The starting design is a 92-residue minibinder that lays its second and third helices against a DUF86 domain-containing protein from the Terrabacteria group.

Target: MGRDLQYLLDILQSAELILTYMNQCSREDFTTNLQLQDAVIRRLLIIAETAKRISEQARQSLPTIPWQEINGMRNRLVHEYDDINLSIVWNVVETELPVLIQELKALIPPETGTTPL

Starting design: NESELREELRELFAEAMEVVAEFLDLYEELKNKPDISEEDYEEIRQIFIEFLKLFREFEDNPGDDDDEDDEMADEFDDMLLKMLRAWDELLQ

Modelled complex:
Amino acid sequence: MGRDLQYLLDILQSAELILTYMNQCSREDFTTNLQLQDAVIRRLLIIAETAKRISEQARQSLPTIPWQEINGMRNRLVHEYDDINLSIVWNVVETELPVLIQELKALIPPETGTTPL
Amino acid sequence: NESELREELRELFAEAMEVVAEFLDLYEELKNKPDISEEDYEEIRQIFIEFLKLFREFEDNPGDDDDEDDEMADEFDDMLLKMLRAWDELLQ
């Protein structure tokens, strides 16, 4: 269980880092910046690969995390990297990551002693 | 046949290991530079794309679901994550 918690923390950190990259970034800024696109996609892949390392028992106990959607994202990113649909990446960042962050924060205790689910 | 597929998968895996080694060698070279040029960035990006082509080929040709195929799949995932973390470290 300790390894699973570290993986969840890594995912949370990576998701928050993507939002930092994209802070005050317009859709037009994103679609014209190859290095930013790569940085976001790389970090999304890190999230997905880290999620695969989480035990099946932990995944079953955390049903609010969208495990199947994360795996589908990883498959799209690996197979379509050199011709990626940037609208899908944008939507993941704008709508799906904030939800994932909220779910992970609810599961991981803050330093102030809130109990995880 | 099964023997030929297994040999092809092992060759694919060995080729992927060589690409990862190339990537990590370039990573080691670049991490000591104060600035990464556009040419350096493109080079490391192309090596990563080469790895992804091998990874797609491995995933598109599933062998039997025996222990060796599972171990290769896990090692491809490990190689991918290792490359991603190294690349991310270079770019801040």
């Amino acid at each position: 269980m300790g390894r699973d918690l570290q993986y969840l923390l890594d995912i949370l950190q990576s998701a928050e880092l993507i939002l930092t990259y994209m802070n005050q970034c317009s859709r037009e800024d994103f679609t014209t910046n190859l290095q930013l696109q790569d940085a976001v996609i790389r970090r999304l892949l890190i999230i997905a690969e880290t999620a695969k390392r989480i035990s099946e028992q932990a995944r079953q106990s955390l049903p609010t995390i969208p495990w199947q959607e994360i795996n589908g994202m990883r498959n799209r990113l690996v197979h379509e990297y050199d011709d990626i649909n940037l609208s899908i990446v944008w939507n993941v960042v704008e709508t799906e990551l904030p939800v994932l962050i909220q779910e992970l924060k609810a599961l991981i205790p803050p330093e102030t002693g809130t109990t995880p689910l | 046949n099964e023997s030929e597929l297994r040999e092809e998968l092992r060759e694919l895996f060995a080729e992927a290991m060589e690409v990862v080694a190339e990537f990590l060698d370039l990573y080691e070279e670049l991490k000591n530079k104060p600035d990464i040029s556009e040419e350096d960035y493109e080079e490391i990006r192309q090596i990563f794309i080469e790895f992804l082509k091998l990874f797609r080929e491995f995933e598109d040709n599933p062998g039997d679901d025996d222990d060796e195929d599972d171990e290769m799949a896990d090692e491809f995932d490990d190689m991918l994550l290792k490359m991603l973390r190294a690349w991310d470290e270079l770019l801040q």

Helix 2 runs from the target's L34 and D38, past its loop residue Y81, to V78 and H79. Helix 3 sets leucines against the target's L45, I46 and E49, with aspartates meeting the basic residues nearby. The structures and every shift in binding described here come from computation, not measurement.

## Round 1: W87E

W87E, in helix 3, is predicted to bind more weakly. The tryptophan lies against the target's R42, and glutamate keeps that contact while adding a salt bridge. An exposed ion pair may be poor compensation for a broad aromatic face. The binder's R45 also loses its packing against target D38.

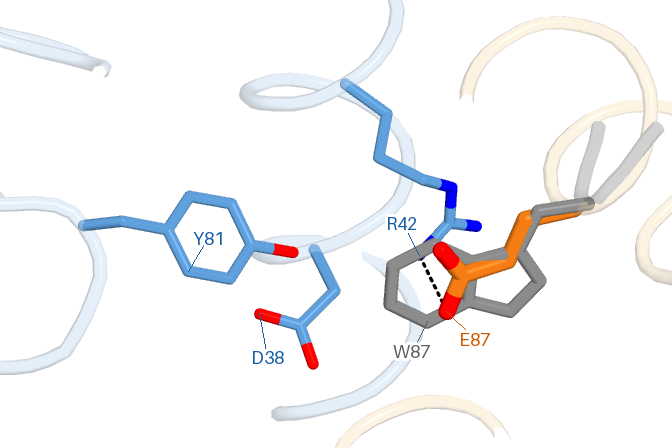
W87E near target D38, R42 and Y81, with the old side chain gray, the new one orange and target residues blue. In every panel, a dashed line is a polar contact in that particular model; the text counts only contacts that most of the models share.

## Round 2: L80R

L80R brings a predicted loss. Leucine rests against the target's E49, whereas arginine forms a salt bridge with it and reaches V78. The new charge also sits near target R74, which loses its bridge to binder E59, so repulsion plausibly outweighs the added pairing.

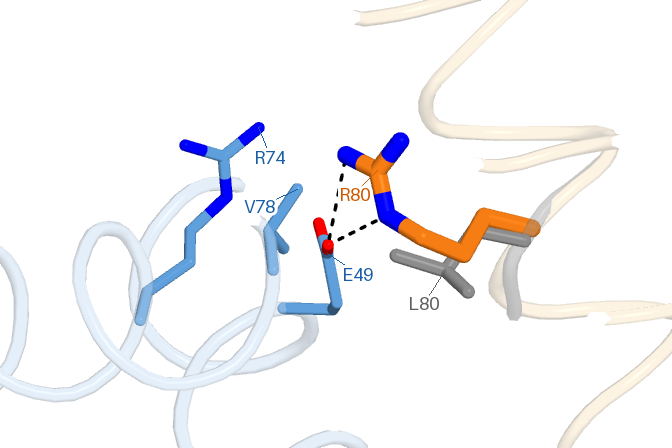
L80R with target E49, R74 and V78.

## Round 3: E59D and L80N

Together, E59D and L80N are predicted to bind far worse. The shorter acid in helix 2 keeps the salt bridge to target R74 but drops the hydrogen bond to H79. Asparagine hydrogen-bonds to target E49, at the expense of leucine's nonpolar surface. Either substitution could be responsible.

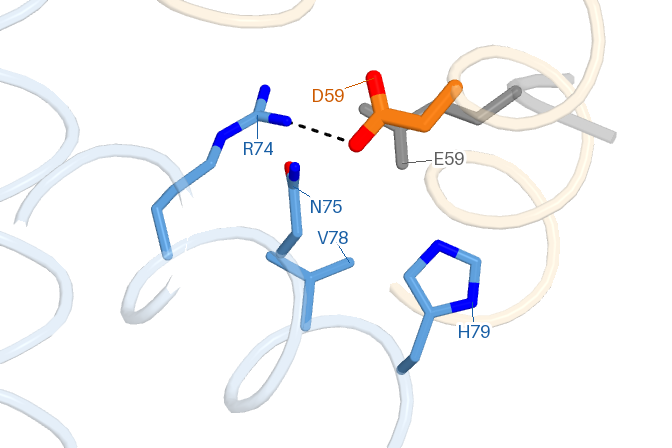
E59D with target R74, N75, V78 and H79.

## Round 4: E42M

With E42M, the binder is predicted to bind more tightly. The glutamate in helix 2 has no lasting contact with the target, while methionine reaches its L34. A flexible, nonpolar side chain suits that leucine and probably extends the hydrophobic interface. This becomes the working design.

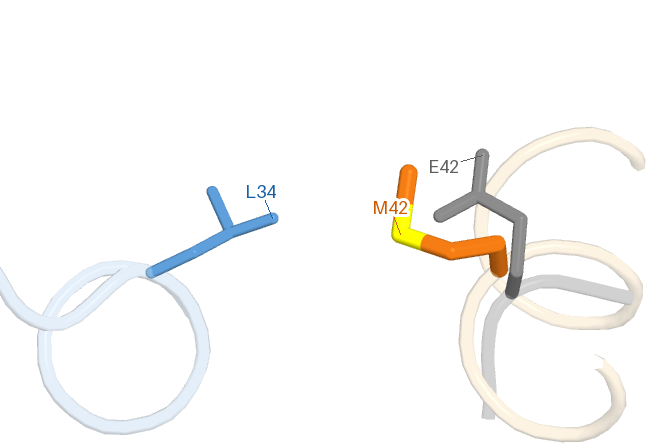
E42M beside target L34.

## Round 5: E59I

E59I leaves predicted binding essentially unchanged. The links to target R74 and H79 give way to nonpolar contact with V78, which binder L52 now touches too. The two kinds of interaction seem to trade evenly, and the working design keeps E59.

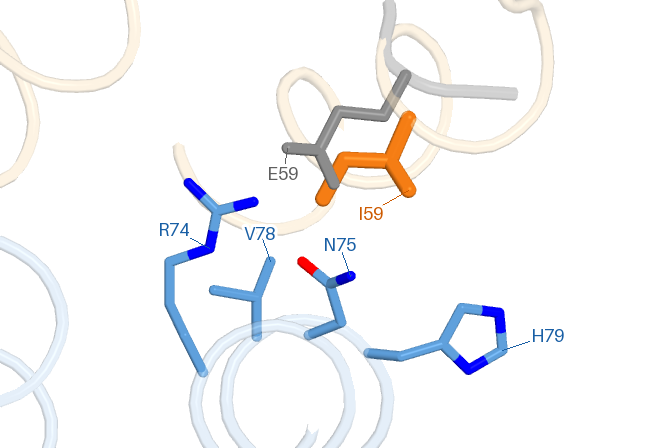
E59I among target R74, N75, V78 and H79.

## Round 6: I49L and D78R

Combining I49L with D78R makes little predicted difference. In helix 2, leucine holds the contact with target Y81 but not D82. In helix 3, arginine replaces a salt bridge to target R53 with a like-charge contact. Binder D74 picks up R53 instead, which may cushion the reversal. Neither substitution is kept.

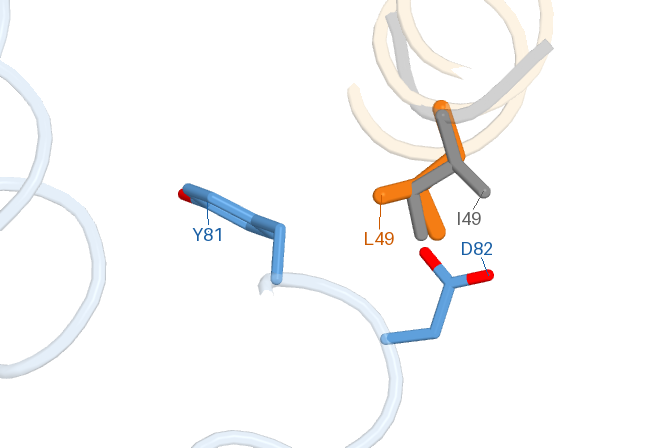
I49L with target Y81 and D82.

## Round 7: R45Y

R45Y produces a large predicted loss. This helix 2 arginine lies along the target's L34 and D38 and pairs with the latter's carboxylate. Tyrosine gives all that up for contact with Y81. Binder M42 also leaves L34 and W87 leaves D38, suggesting that the arginine organizes this end of the interface.

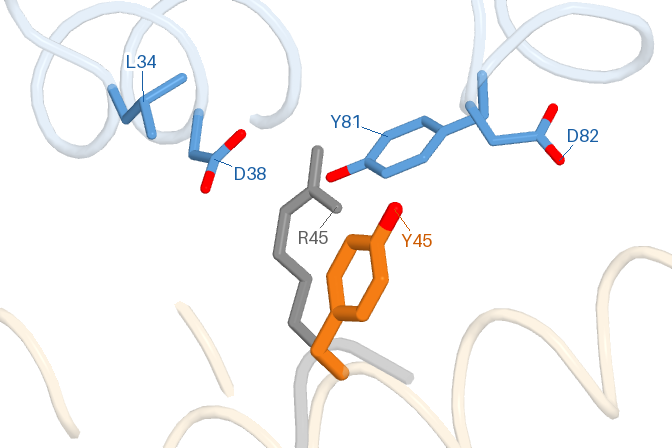
R45Y with target L34, D38, Y81 and D82.

## Round 8: R45Q and I49V

The binder carrying R45Q and I49V is predicted to bind much more weakly. Glutamine hydrogen-bonds to target D38, but has no charge and misses L34. Valine still meets target Y81, though not D82. The same M42 and W87 contacts disappear, pointing toward the missing arginine, although valine may contribute.

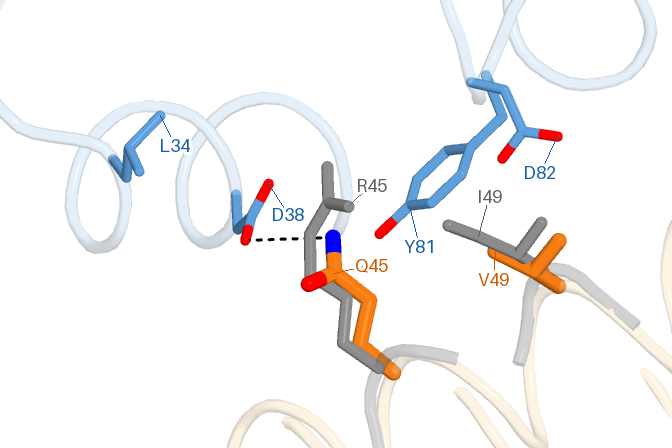
R45Q and I49V with target L34, D38, Y81 and D82.

## Round 9: R45I and D60Y

For R45I with D60Y, the predicted loss is large. Isoleucine only grazes target D38, and the M42 and W87 contacts go again. Binder D60 merely brushes target H79, and its replacement finds no stable partner. The tyrosine's effect is not isolated, but the pattern suggests position 45 needs both reach and positive charge.

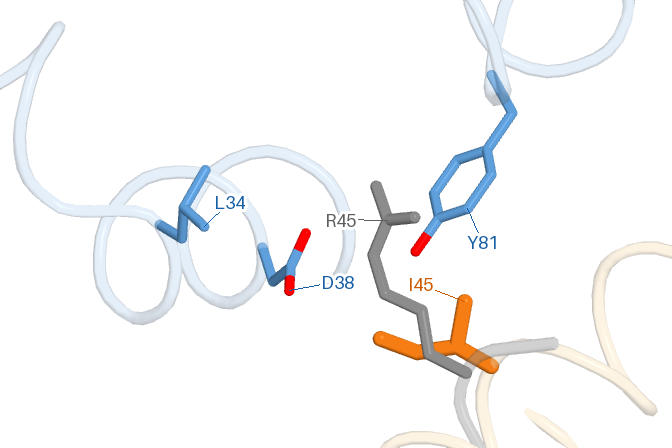
R45I with target L34, D38 and Y81.

## Round 10: F48W

F48W is predicted to bind worse. Like phenylalanine, tryptophan meets the target's Y81, and it also reaches target L45. However, the neighboring binder I49 loses its hold on Y81, so the larger ring may crowd a cluster that already fits.

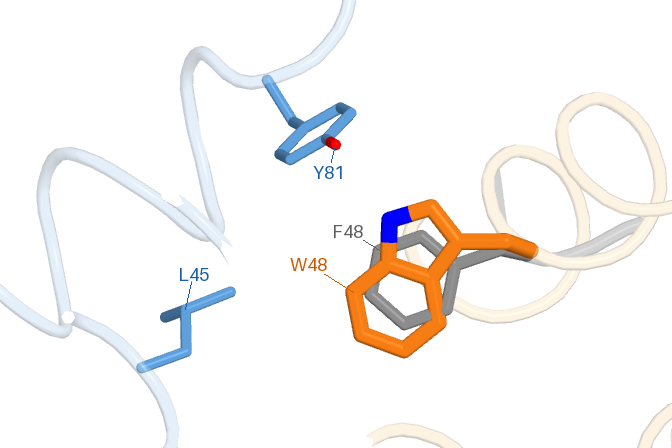
F48W with target L45 and Y81.

## Round 11: L84Y

L84Y is predicted to bind far more weakly. Both side chains at this helix 3 position sit among the target's R42, L45 and I46, so the contacts alone do not explain the drop. A rigid ring with a hydroxyl may fit poorly in this largely nonpolar spot.

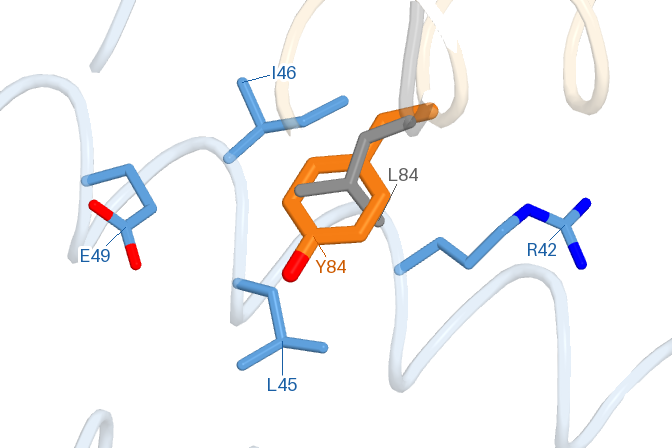
L84Y among target R42, L45, I46 and E49.

## Round 12: F55L and L91T

F55L and L91T together yield a predicted gain. In helix 2, leucine retains the nonpolar contact with target V78 and lets go of R74. At the end of helix 3, threonine hydrogen-bonds to target R42, which leucine only skims. That bond is an appealing explanation, but the two effects cannot be separated. Both enter the working design.

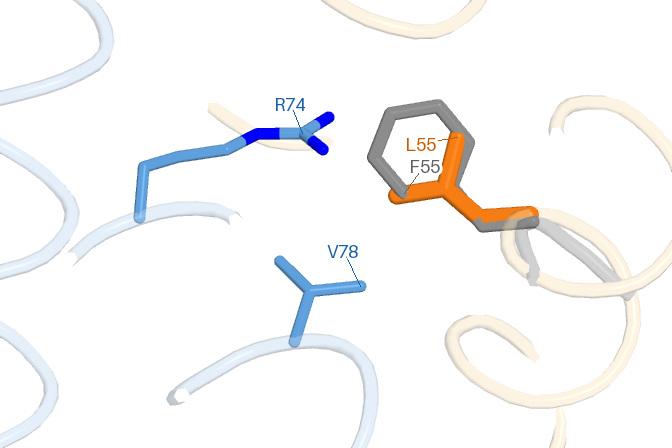
F55L with target R74 and V78.

## Round 13: R56G and D88E

With R56G and D88E, predicted binding holds about level. Glycine surrenders the arginine's hydrogen bond to the backbone of target V78, its salt bridge to D82 and most of its packing. Glutamate bridges to target R43 alone, where aspartate also engages R42. New contacts from binder I49, L52 and D60 may compensate. The pair is not carried forward.

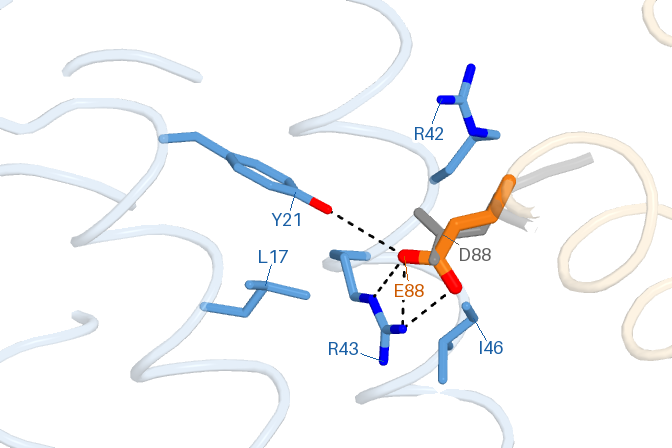
D88E with target Y21, R42, R43 and I46.

## Round 14: E39K

E39K has no appreciable effect on predicted binding. Neither side chain at this helix 2 position makes a sustained contact with the target, which presumably explains why reversing the charge matters so little. E39 stays.

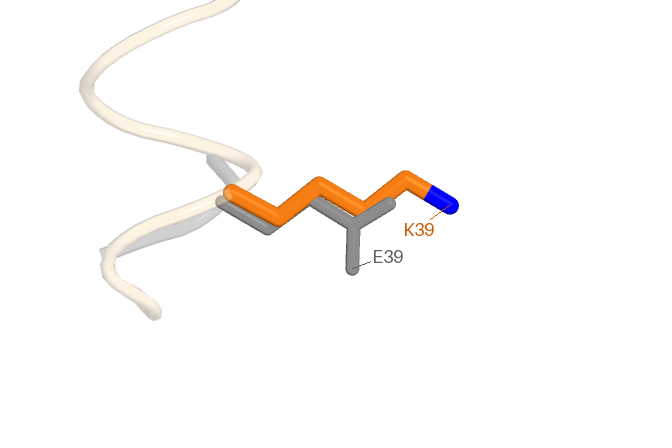
E39K, with no target residue close enough to be drawn.

## Round 15: R85Y and D88E

R85Y with D88E is predicted to bind about as well as the working design. Tyrosine settles against target I46, which the arginine scarcely reaches. Glutamate bridges to target R42 and R43 and adds a hydrogen bond to Y21, while binder E59 loses its bond to H79. The extra contacts bring no clear benefit, and neither substitution is retained.

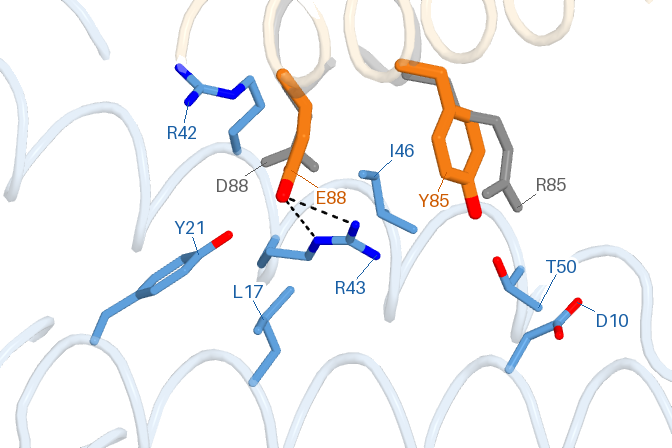
R85Y and D88E with target D10, Y21, R42, R43, I46 and T50.

## Round 16: R56G and E59I

Pairing R56G with E59I leaves predicted binding much the same. The salt bridges to target D82 and R74 both go. Instead, the glycine backbone hydrogen-bonds to target H79, and isoleucine rests against N75 and H79. Binder I49, L52 and D60 again gain contacts, so this patch seems to accept alternative arrangements. The working design stands.

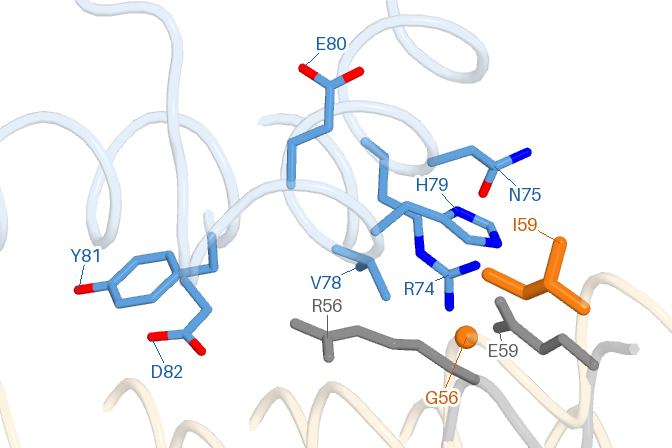
R56G and E59I with target R74, N75, V78, H79 and D82.

## What the target wants

The best design comes from round 12 and carries E42M, F55L and L91T. It is predicted to bind much more tightly than the start, with a confidently modelled interface.

Final design: NESELREELRELFAEAMEVVAEFLDLYEELKNKPDISEEDYMEIRQIFIEFLKLLREFEDNPGDDDDEDDEMADEFDDMLLKMLRAWDELTQ

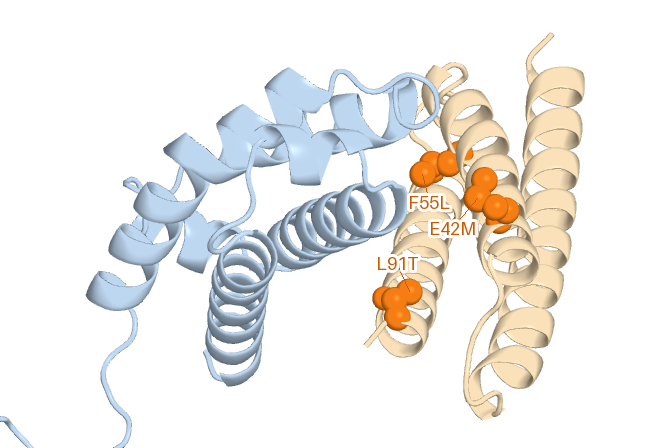
The final complex, with the target pale blue, the binder pale orange and side chains that differ from the start as orange spheres.

In helix 2, the predictions favor arginine at 45 for the target's D38, with methionine at 42 covering L34. Around target Y81 they favor phenylalanine over tryptophan at 48, supported by aliphatic residues at 49 and 52.

In helix 3, they favor leucine at 80 against target E49, leucine at 84 against L45 and I46, and tryptophan at 87 over R42. An acid at 88 complements target R43, though no neutral residue is tested there. Leucine at 55 for target V78 and threonine at 91 for R42 are favored as a pair.

Binder positions 39, 56, 78 and 85 appear more forgiving, and 59 accepts glutamate or isoleucine. The predictions argue against replacing R45, enlarging F48 or L84, and trading the hydrophobic residues at 80 and 87 for charged ones, even when a new salt bridge results.